A minibinder against a COQ10 START domain

The surface this binder covers is a largely hydrophobic cleft, with a long helix on one side, a sheet beneath and loops around the rim. It belongs to the coenzyme Q-binding protein COQ10 START domain-containing protein from Podoplea. Every structure and outcome here is computed, and none is measured.

The target sequence is MITPLVWHHVPLQIWARTYSASSSTQQTYSERRVLGYTDQQMFRVVSQVEKYNQFVPWCKKSDVISRELCGLKAELVIGFPPLFGESYTSHVTLFAPHLVTAVCTDMNLFHHLKTVWKFGPGWLDQPETTTTLDFAVSFQFRNHVHSQISRLFFDEVVKQNVNAFLRRARTLYGPESIPAQKPTIVIKS

The starting binder, 63 residues in three helices, is MTKEEVSKLNPEELFAYMMERSKEILAEEKKERRKRGESIKEVEELNKNLASFLLRLWAIMLP

In silico complex, binder last:
């Protein structure tokens, strides 16, 4: 289904992000890299949320609550044994094999959390074995102290999570078709 | 620790590092706010819920 976009209907989230791009509590991150797997392979790894407890570090529970034609709602629990886990609900939208997006509105730690995993054409000379990953996350912290701590660890958290999905892909599909590529940071605020 | 040393940590070691480093930073921030006569309420709230916050930060990338 295609809806024409006019300037009057620009999503408020996009307008608010543009207007407050330099806000001290707003954090936006985007990276791009080429992966040695196909878009279909990587889409399957990222979209199978019910499998996350098998390979995502600290993920204890990853249950799909409901499914729709273009999405799902999931409950995830992140915890470190034997410690108490933290649960949240994710509303995932899927457009196979190119797009996985999620919104979490759990207000305990931040106002909004939106993630985007986009899989596009890979390298022109290896189009059947590569895809380009565009990953983005956008969120707003409740206060500056939370932001200070978050910004300290953010790079490592991103790296560990992307590596978990790549390790899963290797388990399912074998080694990458190309050497591991470093990400290009597109946005970091 | 250096970024290279941190990148070699397993998940359990990484969580412990994040907890300890965060406690150090919060202690320094608390001292600095007291010197400036500023409220330490936000620092103490995060200190109380630090483990929960770091677990939720980990989830920030997941769909």
């Amino acid at each position: 289904m295609i809806t024409p976009l006019v300037w009057h209907h620009v999503p408020l989230q996009i307008w608010a992000r543009t207007y407050s791009a330099s806000s001290s509590t707003q954090q936006t991150y985007s990276e791009r890299r080429v992966l040695g797997y196909t878009d279909q392979q990587m889409f399957r790894v990222v979209s199978q949320v019910e499998k996350y407890n098998q390979f995502v570090p600290w993920c204890k529970k990853s249950d799909v609550i409901s499914r729709e034609l273009c999405g799902l709602k999931a409950e995830l629990v992140i915890g470190f044994p034997p410690l108490f886990g933290e649960s949240y609900t994710s509303h995932v939208t899927l457009f196979a094999p190119h797009l996985v997006t999620a919104v979490c509105t759990d207000m305990n730690l931040f106002h909004h959390l939106k993630t985007v995993w986009k899989f596009g054409p890979g390298w022109l000379d290896q189009p059947e074995t590569t895809t380009t990953l565009d990953f983005a996350v956008s969120f707003q912290f409740r206060n500056h102290v939370h932001s200070q701590i978050s910004r300290l660890f953010f790079d490592e958290v991103v790296k560990q999570n992307v590596n978990a999905f790549l390790r899963r892909a290797r388990t399912l599909y074998g080694p990458e078709s190309i050497p591991a590529q470093k990400p290009t940071i597109v946005i970091k605020s | 620790m250096t970024k290279e040393e941190v990148s070699k940590l397993n998940p359990e070691e990484l969580f412990a590092y994040m907890m300890e480093r965060s406690k150090e930073i919060l202690a320094e921030e608390k001292k600095e706010r007291r010197k400036r006569g500023e409220s330490i309420k936000e620092v103490e709230e995060l200190n109380k819920n630090l483990a929960s916050f770091l677990l939720r930060l980990w989830a920030i990338m997941l769909p």

Each design is compared with the baseline, the best binder so far. Changed residues are always the binder's, and the residues they touch are the target's.

We begin with R56K in helix 3, where the arginine lies against the target's Y88 and L109 and forms a salt bridge with D106. The change is predicted to be neutral for binding, so the baseline stays. Lysine touches E86 and L109 without that bridge, which suggests this particular pairing is dispensable.

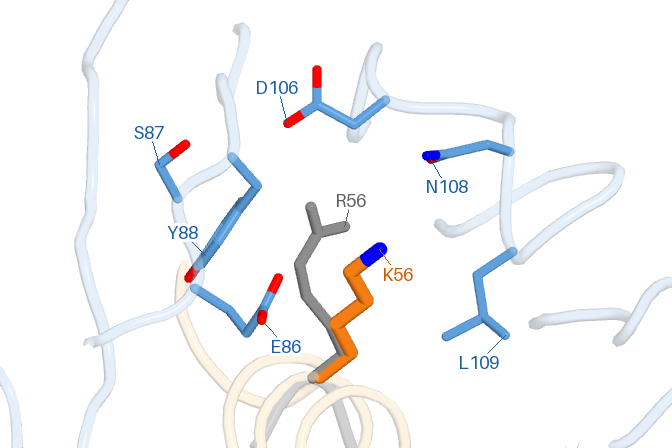
R56K near the target's E86, Y88, D106 and L109, with the old side chain gray, the new one orange and target residues blue. Here and below, any dashes link polar atoms that lie close in one sampled model; the text counts only contacts that most of the models share.

E29L, in helix 2, replaces a glutamate that only grazes the target's Q148. Predicted binding is stronger, and this becomes the baseline. Leucine settles against Q148, probably because a nonpolar side chain lies more comfortably on the target helix than a charge that needs water.

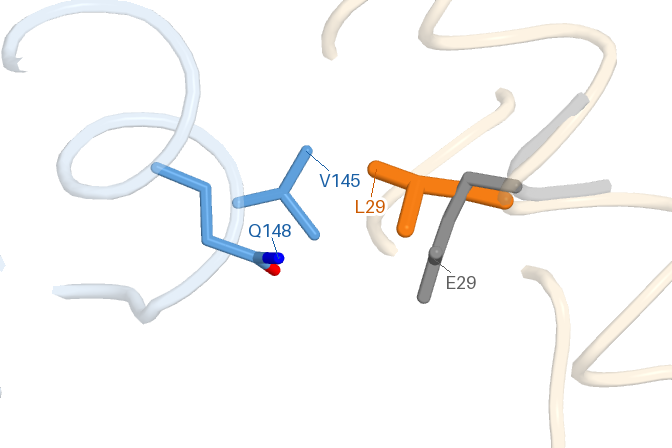
E29L with the target's V145 and Q148.

M18L changes a helix 2 methionine resting on the target's F153. Modelled engagement falls sharply. Leucine still reaches F153, but the binder's Y17 loses that ring. Perhaps the branched side chain fits less well than flexible methionine and disturbs its neighbors.

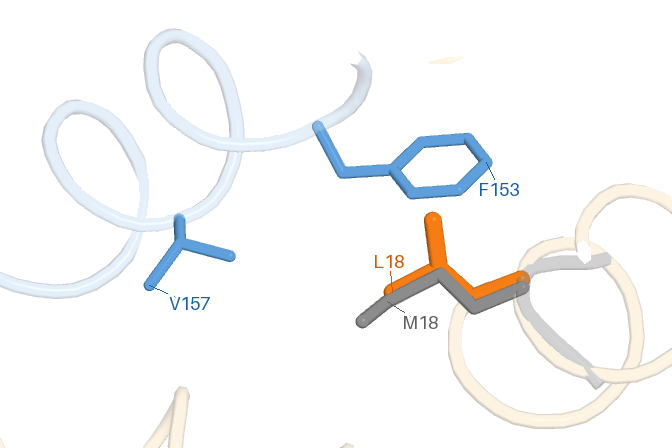
M18L with the target's F153 and V157.

The next design combines F15M, L26P, L55K and L62M. The original residues touch, respectively, the target's W58; I149; G79 and E86; and Y52, V56 and F165. Together the changes are predicted to make a much poorer binder. M15 keeps W58, K55 meets W58 and G79, and M62 trades F165 for C59 and I78, while P26 leaves I149. Proline within a helix and lysine near greasy surface are both suspects, though neither is tested alone.

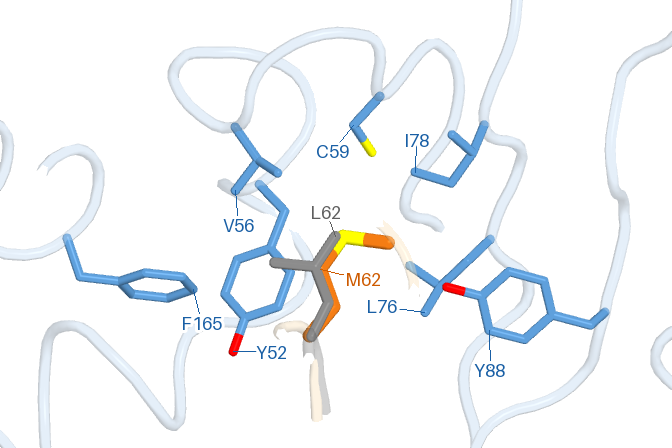
L62M with the target's Y52, V56, C59, I78 and F165.

I60M alters a helix 3 residue nestled among the target's F110, L113 and F139. For predicted binding, it is detrimental. Methionine keeps those partners and adds F154, but the binder's R56 loses D106 and F110. Compact isoleucine may simply seat the helix better.

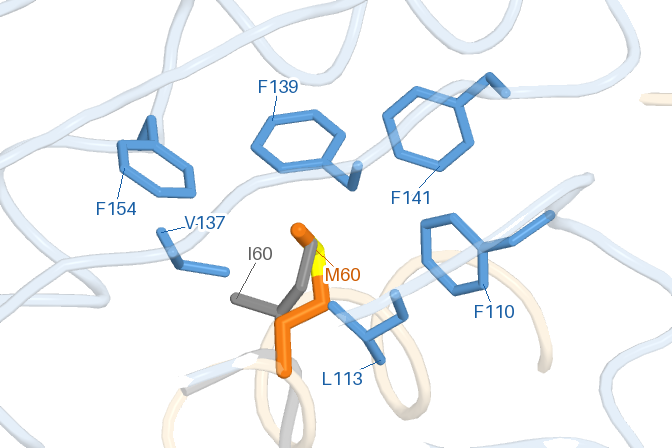
I60M with the target's F110, L113, F139 and F154.

P63M replaces the terminal proline, which sits against the target's Y52 and V100 and makes a backbone hydrogen bond to S90. Computed binding is weaker than the baseline's. Methionine keeps that bond but moves to Y88, C104 and L113, and the backbone bond from the binder's M61 to W117 disappears. The proline ring probably holds the tail in shape.

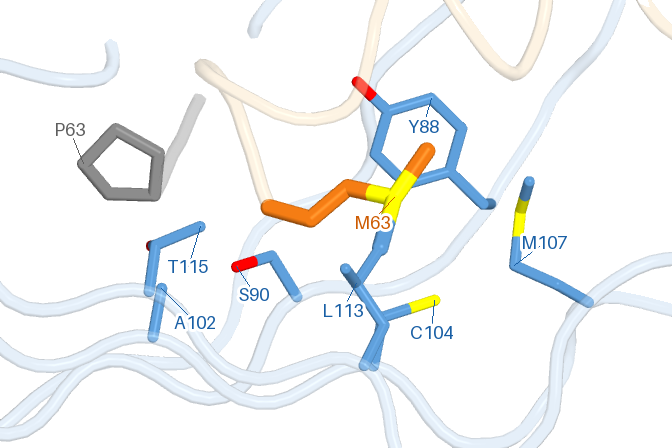
P63M with the target's Y88, S90, C104 and L113.

V43L lengthens a helix 3 residue that just brushes the target's V145. Predicted engagement is essentially unchanged, and the baseline stands. Leucine now rests on V145 while the binder's L29 loses Q148, so gain and loss may cancel.

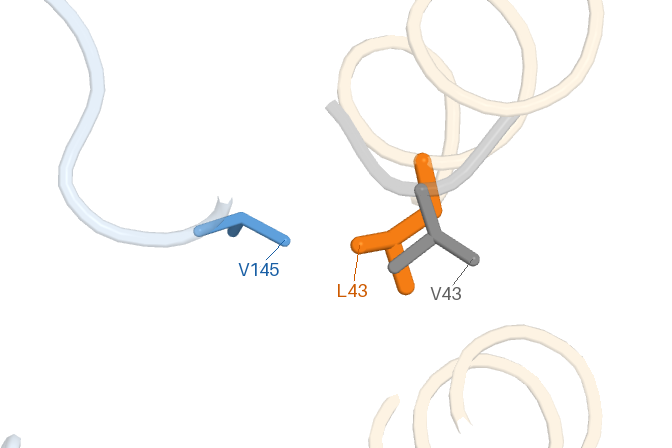
V43L with the target's V145.

R56Q removes the arginine that, in this baseline, contacts the target's E86, Y88, L109 and F110 and pairs with D106. The result is expected to be a poorer binder. Glutamine hydrogen-bonds to E86, N108 and the L109 backbone, but has no charge. Since lysine was tolerated, a positive charge near the acidic E86 and D106 seems to matter more than any single bond.

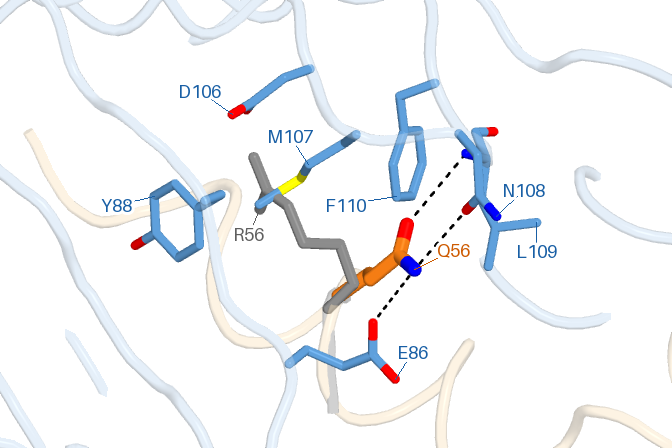
R56Q with the target's E86, D106, N108, L109 and F110.

L14Q, F15Y, L26F and L62W come together. Beforehand, L14 touches the target's E156 and Q160, F15 touches W58, L26 touches I149, and L62 lies among Y52, V56 and F165. The set is strongly detrimental to predicted binding. Q14 hydrogen-bonds to Q160, Y15 shifts to F80 and L83, F26 adds V145, and W62 exchanges Y52 and F165 for neighbors including L76, I78 and Y88. Tryptophan may crowd the cleft, but blame cannot be assigned.

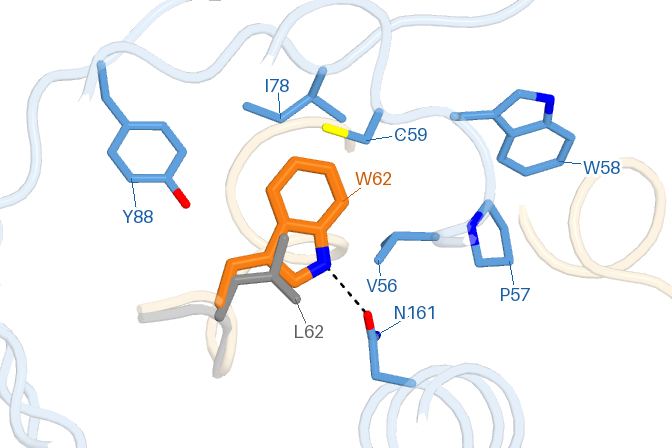
L62W with the target's V56, C59, I78, Y88 and N161.

Another design carries E12G, S22N, L55A and L57M. E12 skims the target's W58 and S22 skims I149 and F153, while L55 lies on G79 and E86, and L57 on S150 and F153. Modelled binding is far weaker. G12 and N22 remain marginal, A55 meets I78 and F80, and M57 swaps F153 for F141. Glycine may loosen helix 2 and alanine may leave a gap, though their effects are inseparable here.

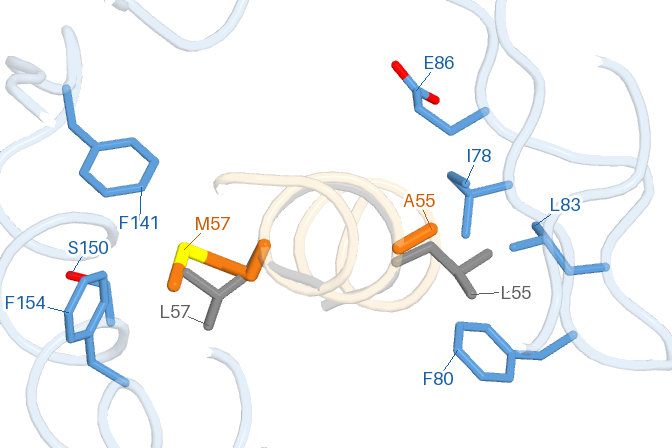
L55A and L57M with the target's I78, F80, F141 and S150.

V6N changes a helix 1 valine leaning on the target's E156. Computed engagement wanes. Asparagine finds no lasting partner, suggesting that even this acidic residue offers useful packing along its carbon stem.

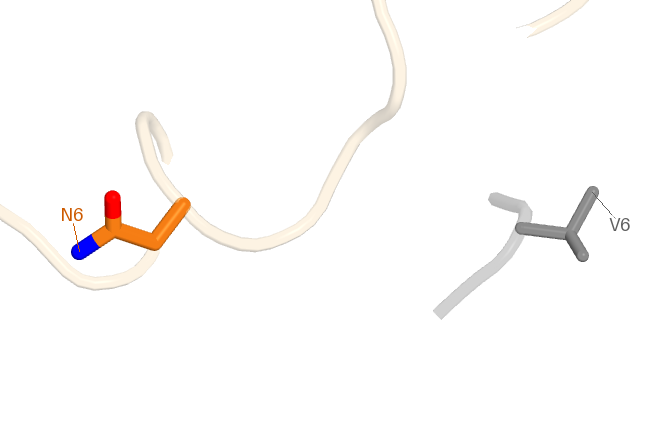
V6N, with the old binder laid onto the new pose and no target residue close enough to draw.

P63V again replaces the proline beside the target's Y52, V100 and S90. It is predicted to leave a poorer binder. Valine keeps Y52 and the S90 bond and reaches V49 and V92, but the binder's M61 loses its hold on W117. As with methionine, fresh hydrophobic contacts apparently cannot replace proline's constraint.

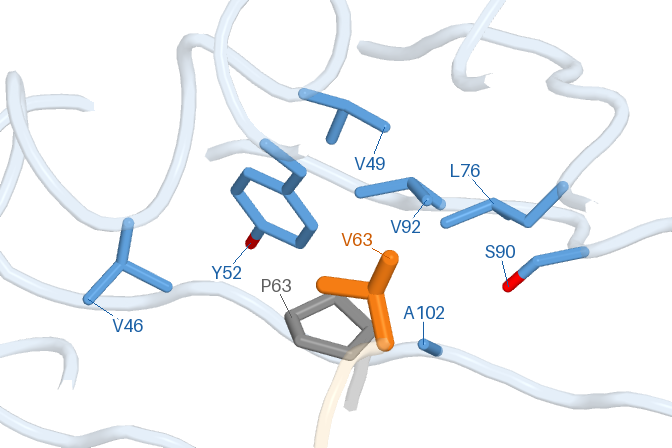
P63V with the target's V49, Y52, S90 and V92.

L14I, M18K, L46K and M61A arrive as a group. L14 touches the target's E156 and Q160, M18 touches F153, and L46 touches V145, H146 and I149. M61 is surrounded by W117, F135, V158, N161 and V162. The combination is severely detrimental to predicted binding. No reliable complex emerges, so new contacts cannot be read. Putting charges on the hydrophobic face while trimming a buried side chain is a plausible cause.

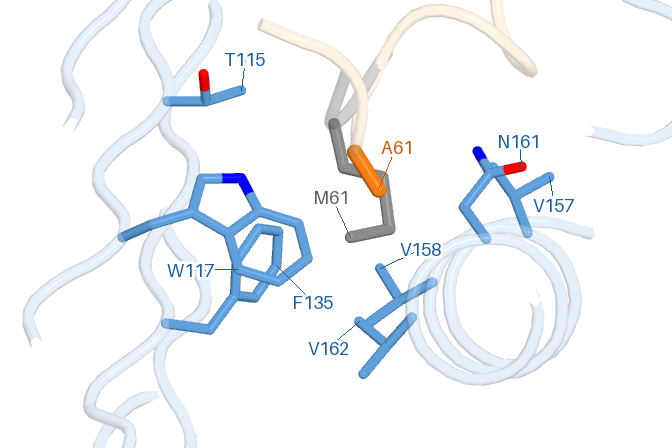
M61A with the target's W117, F135, V158, N161 and V162.

L29D swaps the leucine on the target's Q148 for an acid. Predicted binding drops below the baseline's. Aspartate only grazes V145, and the binder's I25 and L46 also lose contacts with the target helix. Both acids trail leucine here, consistent with a preference for nonpolar surface.

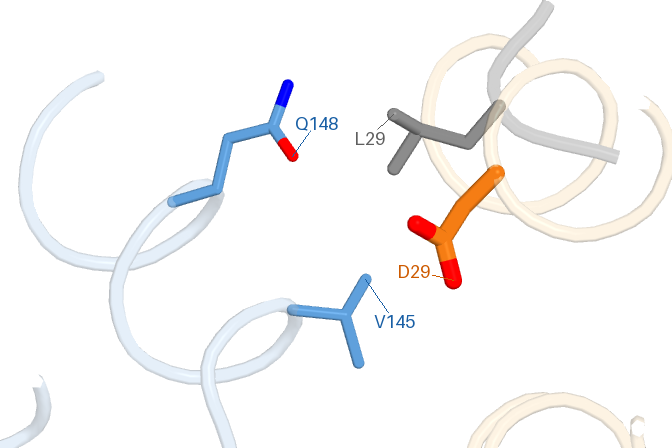
L29D with the target's V145 and Q148.

The binder's W58F removes a helix 3 tryptophan that touches the target's P57, W58 and Q160, hydrogen-bonding to the P57 backbone and, through its own backbone, to N161. Modelled engagement intensifies, giving a new baseline. Phenylalanine gives up P57, keeps the other partners, and adds F80 and a backbone bond to the target's W58. The smaller ring may fit this aromatic corner better.

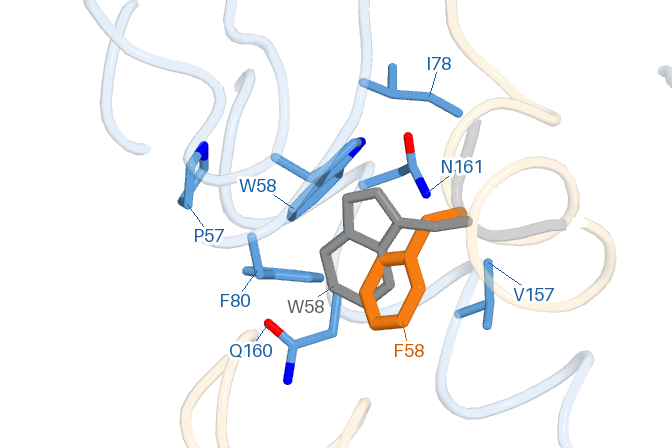
W58F with the target's P57, W58, F80, Q160 and N161.

I25F, A27E, M61P and L62I are then made together. I25 lies on the target's I149 and L152, and A27 has no regular partner. M61 occupies the pocket around W117, F135 and V158, and L62 touches Y52, V56 and F165. The design is predicted to be a better binder, and all four changes enter the baseline. F25 covers Q148 and I149, E27 stays off the target, and I62 makes only light contacts. P61 retains the backbone bond to W117 and lies against F135, F154, V157, V158 and N161. Another proline may stiffen the tail, but no change can be credited individually.

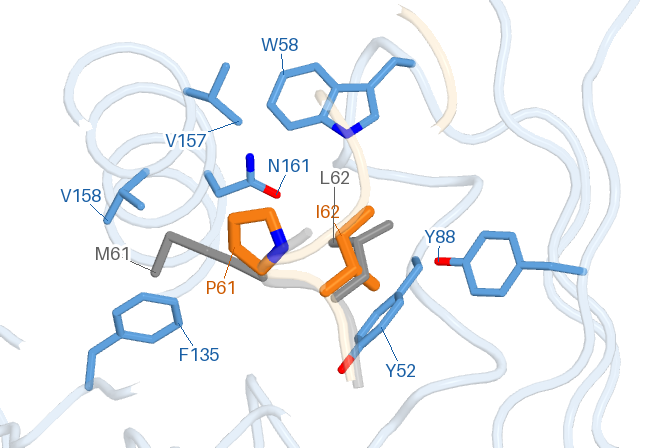
M61P and L62I with the target's Y52, Y88, F135, V158 and N161.

P63A shrinks the terminal proline, now among the target's V46, Y52, V100 and W117. For predicted binding, this is detrimental. Alanine touches L113 and bonds to S90 through its backbone, while the binder's P61 loses its bond to W117. Every replacement at 63 breaks that link from position 61, supporting the idea that proline positions the tail.

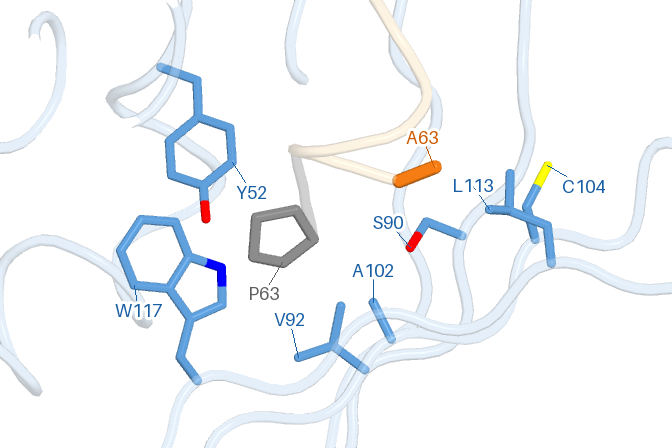
P63A with the target's Y52, S90, L113 and W117.

S7V, P11Y, Y17A and E42Q are combined next. S7 brushes the target's E156 and K159, P11 touches P57, W58, F80 and Q160, Y17 rests on F153, and E42 hydrogen-bonds to N143. Computed binding is far below the baseline's. V7 reaches P57 and R167, and Y11 adds hydrogen bonds to Q160 and R167, but A17 leaves F153 and Q42 loses the N143 bond. Helix 1 also loses D155 and E156, so the new bonds may come at the cost of the wider fit.

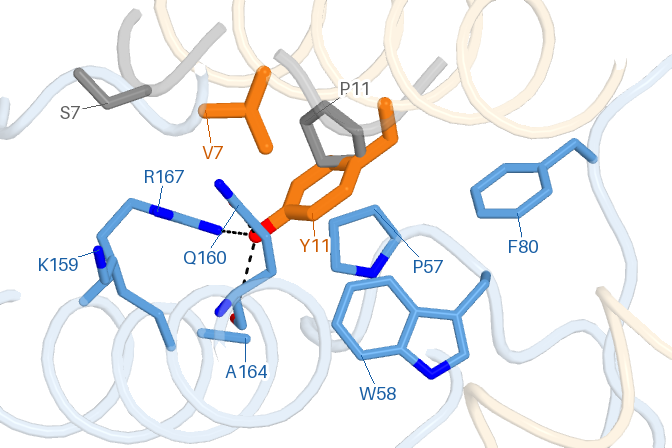
P11Y and S7V with the target's P57, W58, F80, Q160 and R167.

The best design carries I25F, A27E, E29L, W58F, M61P and L62I. Its modelled interface is confident, and its predicted binding far exceeds that of the start.

Its sequence is MTKEEVSKLNPEELFAYMMERSKEFLEELKKERRKRGESIKEVEELNKNLASFLLRLFAIPIP

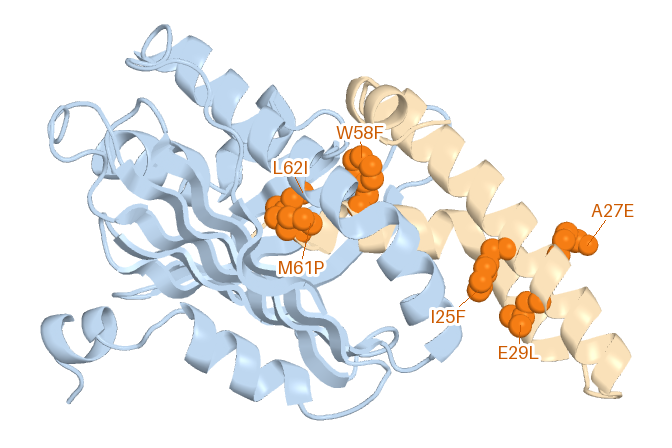
The final complex, with the target pale blue, the binder pale orange and side chains that differ from the start as orange spheres.

The predictions favor a nonpolar face along the target's long helix, with the binder's V6 on E156, M18 on F153 and L29 near V145 and Q148. In the cleft they favor a positive charge at binder position 56, phenylalanine over tryptophan at 58, isoleucine over methionine at 60, and proline at 63, with the backbone of 61 bonded to the target's W117. F25, E27, P61 and I62 are supported only as a set. The predictions argue against acids at 29, asparagine at 6, leucine at 18 and, less directly, lysines on the hydrophobic face. Extra contacts that disturb the existing fit are also best avoided.